How does a small protein grip a site where an exposed strand offers backbone hydrogen bonds, while the side chains around it range from oily to charged? That is the problem posed by this target, single-stranded DNA-binding protein.

Target sequence: MPNMNDCKICGNLVRDPEIKNTSSGKAVATMTVAVNRYFVNQNGEKQEFTDYVRVKAWSPWAEAVGTQLQKGMPVFVEGRYSSYSYGNEGDKKYMTEIVAEFVATPLNIKKPQGTGSGDFEQFGTAKSELPPQNDDLPF

Starting minibinder, 65 residues: GSYEVEALVFARKRNKLERVYFDIEFDEDGNVEWEGYTEDDDEEFEERTFKRFLKFAEPFLKSLQ

The predicted pose of the binder on its target:
Amino acid sequence: MPNMNDCKICGNLVRDPEIKNTSSGKAVATMTVAVNRYFVNQNGEKQEFTDYVRVKAWSPWAEAVGTQLQKGMPVFVEGRYSSYSYGNEGDKKYMTEIVAEFVATPLNIKKPQGTGSGDFEQFGTAKSELPPQNDDLPF
Amino acid sequence: GSYEVEALVFARKRNKLERVYFDIEFDEDGNVEWEGYTEDDDEEFEERTFKRFLKFAEPFLKSLQ
């Protein structure tokens, strides 16, 4: 049976990445990416939701992510879906995440001709458009 | 349509997000022509990495028309 586990997301970092070393000395960086979506409910009202996606980046990504990315930046992430549990019996916590295999952050786009010659378009959501950070996030 | 895109893209050989400049052109059939270069090197940017970047960027670029 061929196995397939391939996740792609793009969105904005809700906070600066956190970098840590494991007990074995391997670096790991953690990101939370806000991914917006919209739908129209039964009353015809536009509803806006944000999915908060945990992303883990091991070496060789970890140091780059931890030092070069910051809150608000747009990111493209491709990787594999992963889930696990931790904690003690009776107090177990469950985590889902994407383990990154590709990371990029688009900065600027220029369309040399067309409307607004020389104008720049930025990818992603500006900082003022980020969903509010929420202390209730599980990660 | 043609686009100039600036991005930070992970380069495994250097263990960093490299600043890359892509020149991207779509023809009427949706075929893509591209060149990419980094600030530090004149060498051509790796096609596999560009194609991964393009999967995210293409829908946005085409929506700008």
């Amino acid at each position: 049976m061929p196995n397939m586990n391939d996740c792609k997301i793009c969105g904005n970092l809700v906070r600066d990445p956190e970098i840590k070393n494991t007990s074995s000395g391997k670096a790991v960086a953690t990101m939370t990416v806000a991914v917006n979506r919209y739908f129209v409910n039964q009353n015809g009202e536009k509803q806006e939701f944000t999915d908060y996606v945990r992303v883990k980046a091991w070496s060789p990504w970890a140091e780059a992510v931890g030092t070069q990315l910051q809150k608000g930046m747009p990111v493209f992430v491709e990787g594999r879906y992963s889930s696990y549990s931790y904690g003690n019996e009776g107090d177990k916590k469950y985590m889902t995440e994407i383990v990154a295999e590709f990371v990029a952050t688009p900065l600027n786009i220029k369309k040399p001709q067309g409307t607004g010659s020389g104008d720049f378009e930025q990818f992603g959501t500006a900082k003022s458009e980020l969903p509010p950070q929420n202390d209730d996030l599980p990660f | 349509g043609s686009y100039e895109v600036e991005a930070l893209v992970f380069a495994r050989k250097r263990n960093k997000l490299e600043r890359v400049y892509f020149d991207i052109e779509f023809d009427e059939d949706g075929n893509v022509e591209w060149e990419g270069y980094t600030e530090d090197d004149d060498e051509e940017f790796e096609e596999r990495t560009f194609k991964r970047f393009l999967k995210f960027a293409e829908p946005f670029l085409k929506s700008l028309q």

All structures and outcomes here are computed rather than measured, so binding is only a prediction from the modelled interface. Mutations and numbered positions refer to the binder; named residues are the target's unless marked otherwise.

At the outset, the binder's first strand pairs with the target from Val103 to Lys110, and its helix lies across Phe76, Phe102 and Ile109. Each step modifies the current lead and is compared with it.

What happens when the helix takes F53V+F56L+F60S+L64Y?

Result: Predicted binding is reduced. Position 53 leaves Phe76, 56 leaves Lys8 and Phe102, and 60 leaves Ile109. The new tyrosine reaches Ile109 and hydrogen-bonds to Glu121, but apparently cannot make up for three lost rings.

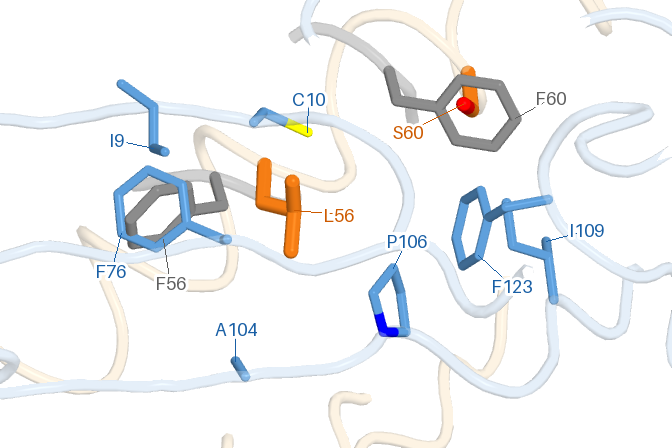
F56L and F60S, with old side chains gray and new ones orange, beside target Phe76, Ile109 and Phe123 in blue. Each close-up shows one of several predicted models, with close polar atoms joined by dashes; only those that persist from model to model count as bonds in the text.

How does L8Q+F10D+L64A+Q65Y fare?

Result: The set is predicted to diminish binding. The pose shifts, and although the new glutamine hydrogen-bonds to Gln68, position 8 stops packing against Thr105 and position 10 loses Pro60. Polar side chains may suit this stretch poorly.

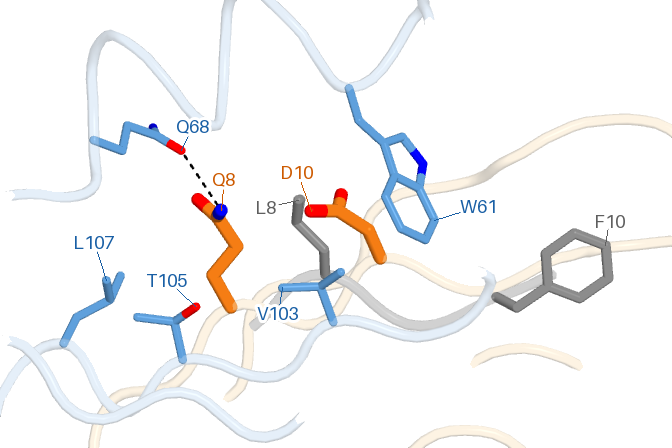
L8Q and F10D near target Trp61, Gln68 and Thr105, with the old binder overlaid on the new pose.

Does S2A make a difference?

Result: Predicted binding is essentially unchanged, and the starting design remains the current lead. Serine and alanine both merely graze Lys111 and Pro112, so the hydroxyl probably contributes little.

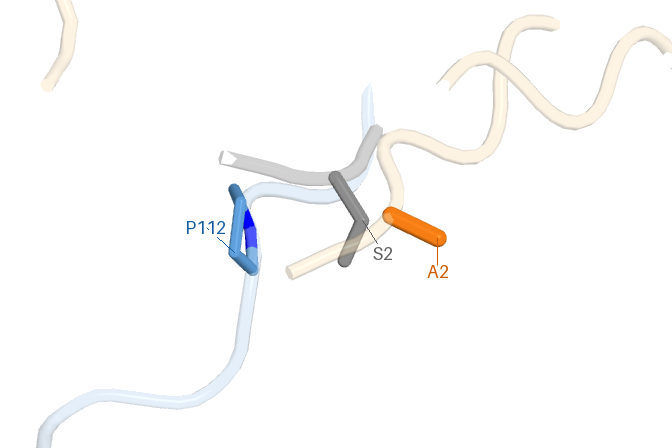
S2A beside target Pro112.

What about reversing a charge with E4K?

Result: Predicted binding stays about level, and the mutation is not kept. Packing against Lys110 and Pro112 disappears, but the backbone hydrogen bond to Lys110 survives, and may be what counts here.

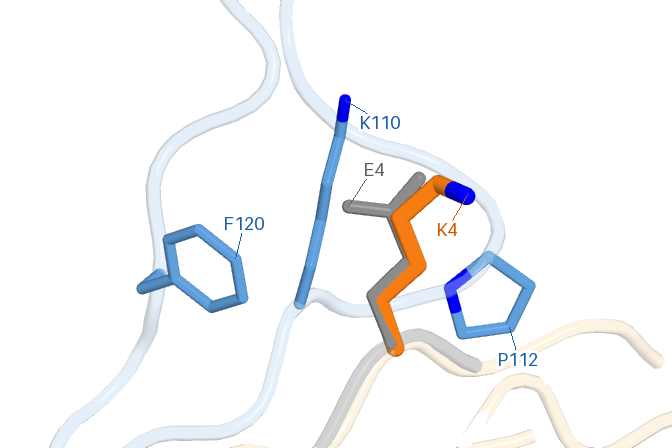
E4K with target Lys110 and Pro112.

Where does S2A+F10L+N15K+F53Y take the design?

Result: This step is predicted to impair binding. Leucine at 10 holds Trp61 but loses Pro60, while positions 15 and 53 keep their partners. Lost packing or the added hydroxyl near Phe76 could be responsible; the step cannot separate them.

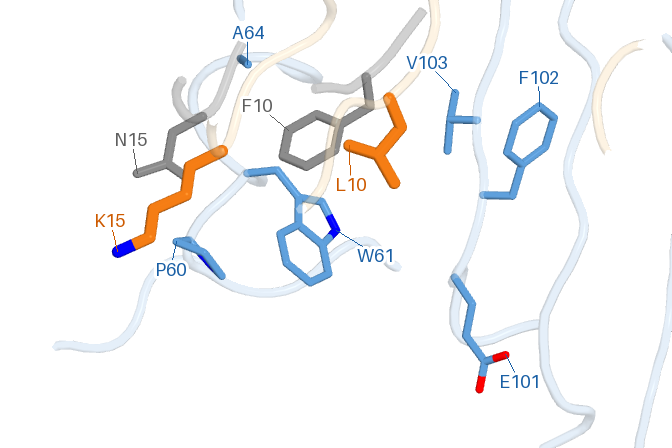
F10L and N15K near target Pro60 and Trp61.

What follows if E6M removes a charge from the first strand?

Result: Predicted binding is reduced. Methionine preserves the backbone pairing with Leu107 and Asn108 and rests against both. It cannot make the glutamate's side-chain hydrogen bond to Asn108, a plausible cost.

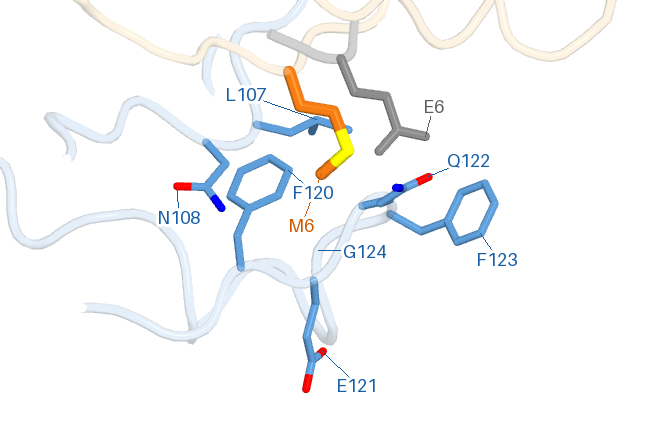
E6M beside target Leu107 and Asn108.

And a methionine further along, F10M?

Result: Predicted binding is improved, and this becomes the current lead. The ring lay against Pro60 and Trp61; methionine touches Trp61, Phe102 and Val103, retaining the backbone bond to Val103. A flexible, nonpolar chain may settle more easily between the target's helix and strand.

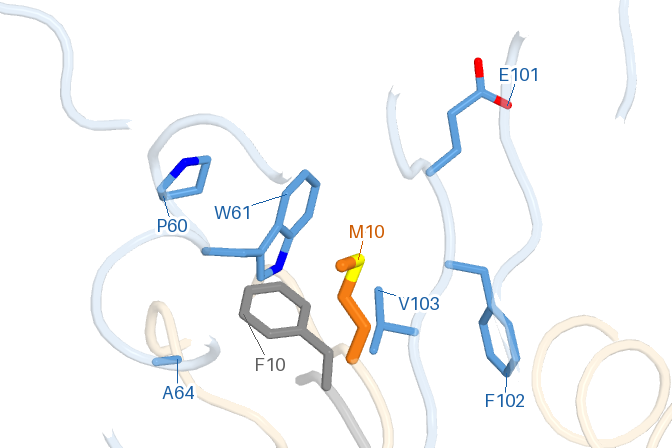
F10M among target Pro60, Trp61, Phe102 and Val103.

With that methionine in place, what does A7S+L8R+A11Q+L64M do?

Result: It is predicted to diminish binding sharply. No reliable pose emerges, so there are no new contacts to interpret. One suspect is the charged arginine, replacing a leucine that lay against Thr105 and Leu107.

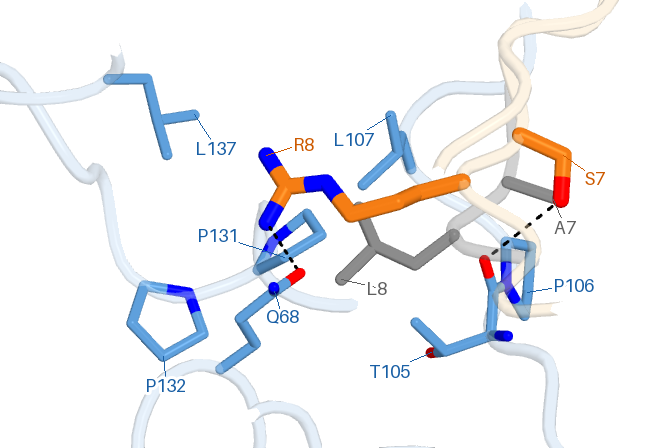
L8R and A7S with target Thr105, Pro106 and Leu107.

How about A7L+M10F+F53V+Q65H?

Result: Predicted binding is greatly reduced. Leucine at 7 gains packing with Thr105 and Pro106, but position 53 trades Phe76 and Ala104 for Phe102, and the favorable methionine at 10 is gone. Either loss could contribute.

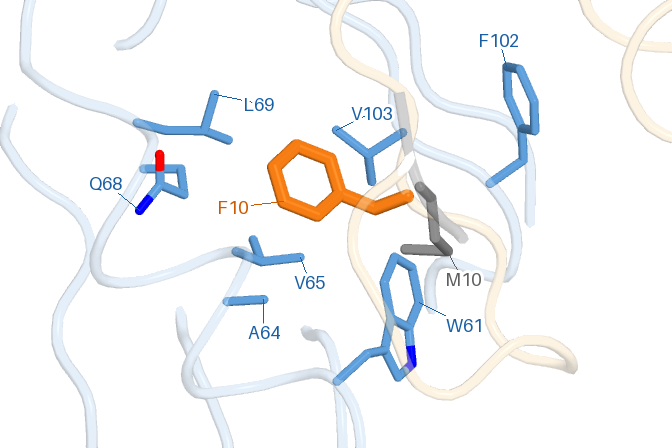
M10F among target Trp61, Ala64, Val65 and Val103.

What does F53L do by itself?

Result: It is predicted to impair binding severely. Leucine still meets Phe76 but no longer packs against Ala104. Being hydrophobic seems insufficient here, where the broad phenylalanine ring spans both residues.

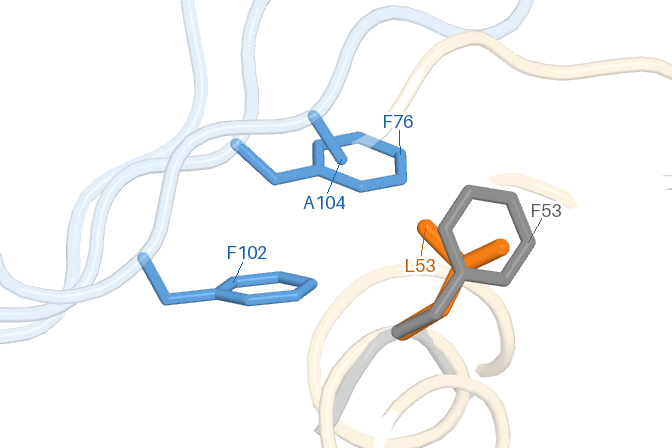
F53L with target Phe76, Phe102 and Ala104.

What if T49V exchanges a hydroxyl for a methyl group?

Result: Predicted binding is strongly reduced. Both side chains only brush Phe102, and binder Lys55 even gains a salt bridge to Glu78. The contacts do not explain this outcome.

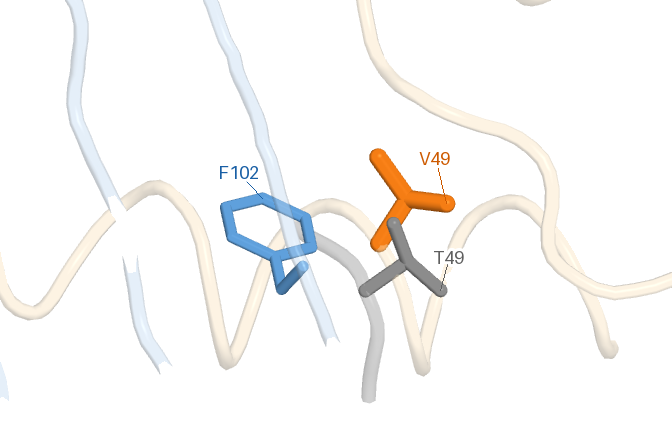
T49V beside target Phe102.

What comes of L17V+T49V+K55V+F60Y?

Result: The combination is predicted to boost binding, and all four mutations join F10M in the current lead. Tyrosine at 60 keeps Ile109 and exchanges Phe123 for Pro74, Phe76 and Pro106. Valine at 55 packs against Lys8 and removes a positive charge near it, while position 17 moves from Gln68 and Leu69 to Pro60 and Trp61. Broader packing and less repulsion could both help, but no single mutation can be credited, least of all T49V, which was unfavorable alone.

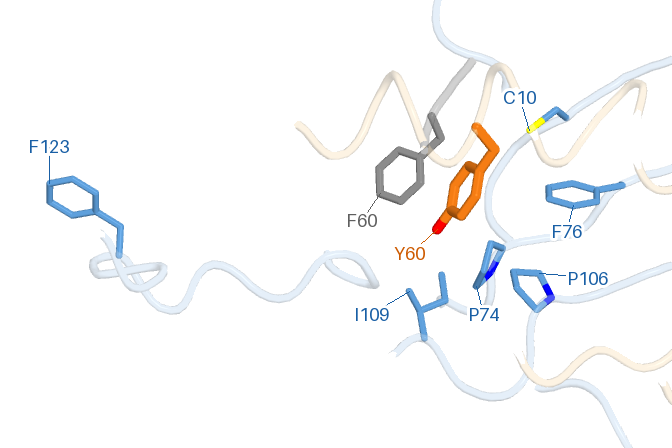
F60Y among target Pro74, Phe76, Pro106 and Ile109.

How does this design respond to L8H?

Result: Predicted binding is reduced. Histidine keeps the leucine's contacts with Gln68 and Leu107 and adds a hydrogen bond to Gln68. No lost contact accounts for this; perhaps partly burying a polar ring costs more than the bond returns.

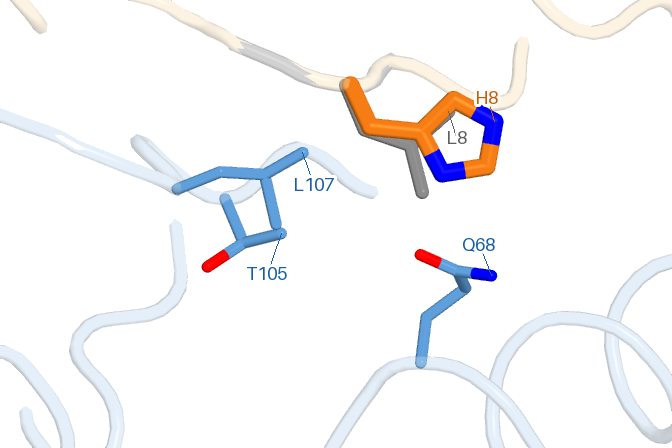
L8H with target Gln68, Thr105 and Leu107.

And the wider change E6R+L8H+Y60F+L64M?

Result: Here predicted binding is greatly reduced. Arginine at 6 keeps the backbone pairing but stops packing against Asn108, and position 60 gives up Pro74, Phe76 and Pro106. These losses may compound the histidine's penalty.

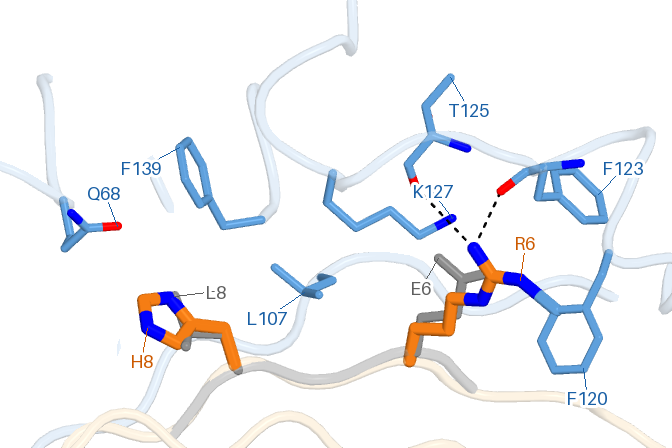
E6R and L8H near target Gln68 and Leu107, with the old binder overlaid on the new pose.

What happens when M10F+V17L+V55K+Y60F restores four starting residues?

Result: The reversal is predicted to impair binding heavily. Position 17 leaves Pro60 and Trp61, lysine at 55 puts a like charge beside Lys8, and position 60 loses its wider patch. Phenylalanine at 10 still packs extensively, and the blame cannot be apportioned.

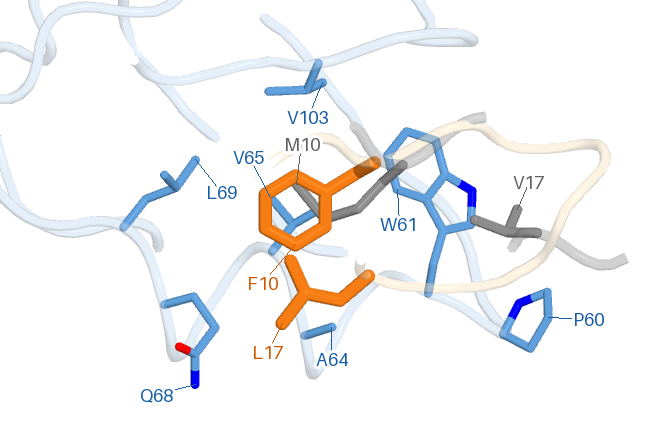
M10F and V17L near target Pro60, Trp61, Val65 and Gln68.

How does the helix take V49D+F53V+F56Y+Y60W?

Result: Predicted binding is reduced. Position 53 loses Phe76 and Ala104, tyrosine at 56 loses Val77 and Phe102, and tryptophan at 60 packs only with Pro74 and Phe123. Larger rings need not cover more of this surface.

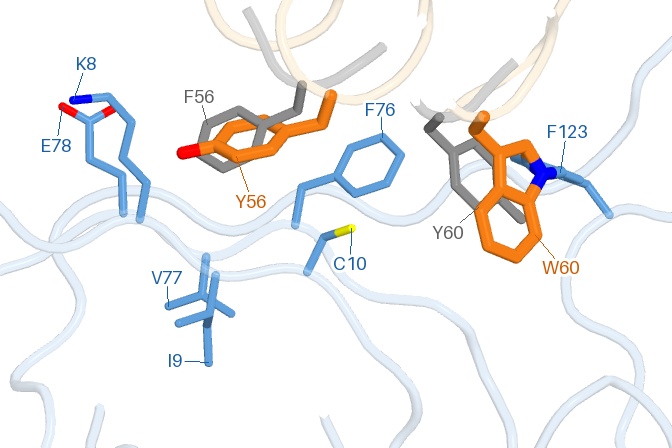
F56Y and Y60W with target Lys8, Phe76, Val77 and Phe123.

What does F53L do in the current lead, with its altered helix?

Result: It is again predicted to diminish binding sharply. Leucine loses Phe76 and scarcely reaches Ala104. The same outcome in two backgrounds strengthens the case for phenylalanine.

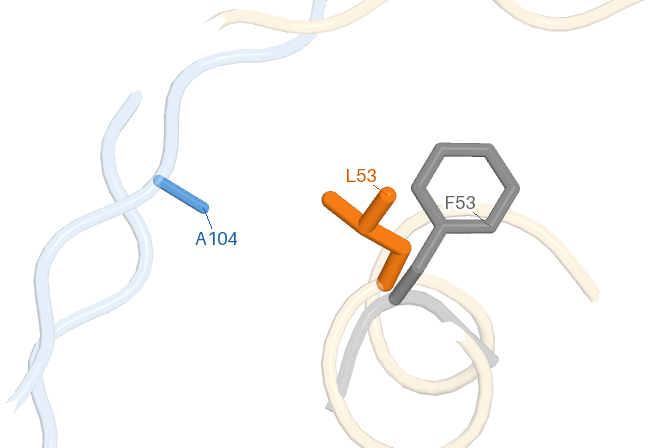
F53L beside target Ala104, with the old binder overlaid on the new pose.

What is the effect of L8K?

Result: Predicted binding is greatly reduced. Lysine keeps Leu107 and the backbone bond to Thr105, but replaces packing against Gln68 with a hydrogen bond. As with histidine, the cost of taking a polar group out of water may outweigh that bond.

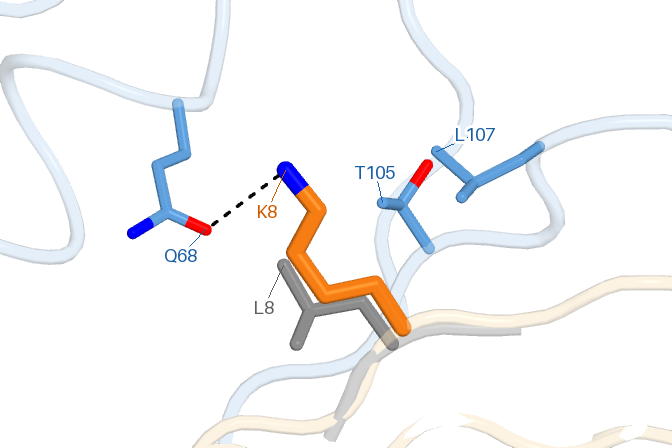
L8K with target Gln68, Thr105 and Leu107.

The best design carries F10M+L17V+T49V+K55V+F60Y, and its predicted binding is greatly improved over the start, with a confidently modelled interface.

Final sequence: GSYEVEALVMARKRNKVERVYFDIEFDEDGNVEWEGYTEDDDEEFEERVFKRFLVFAEPYLKSLQ

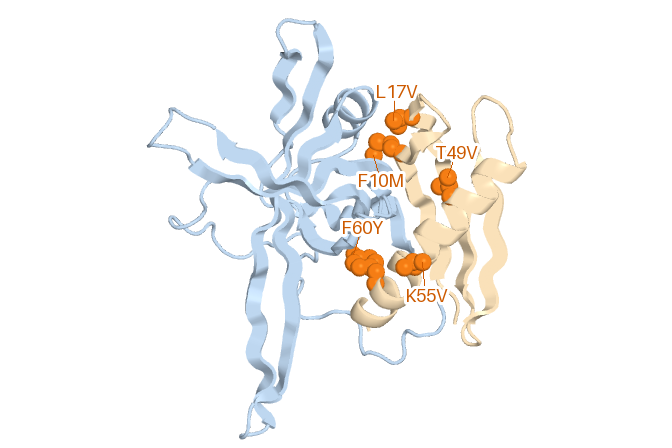
The final complex, with the target pale blue, the binder pale orange and side chains that differ from the start as orange spheres.

So what does this target want? The predictions favor a binder strand whose positions 4, 6, 8 and 10 pair with the target backbone from Val103 to Lys110. Along it they prefer glutamate at 6 beside Asn108, leucine at 8 against Leu107, and flexible methionine at 10 near Val103. Positions 2 and 4 tolerate the changes tried.

On the helix, they favor phenylalanine at 53, spanning Phe76 and Ala104. Phenylalanine at 56, tyrosine at 60 and valine at 55, along with valine at 17 on the second strand, are supported only by combined mutations. Binder Arg52 forms a salt bridge with Glu78 but is untested. The predictions argue against shrinking the ring at 53, putting polar or charged residues at 8 even when they gain a hydrogen bond, making T49V alone and, more tentatively, placing a positive charge beside Lys8.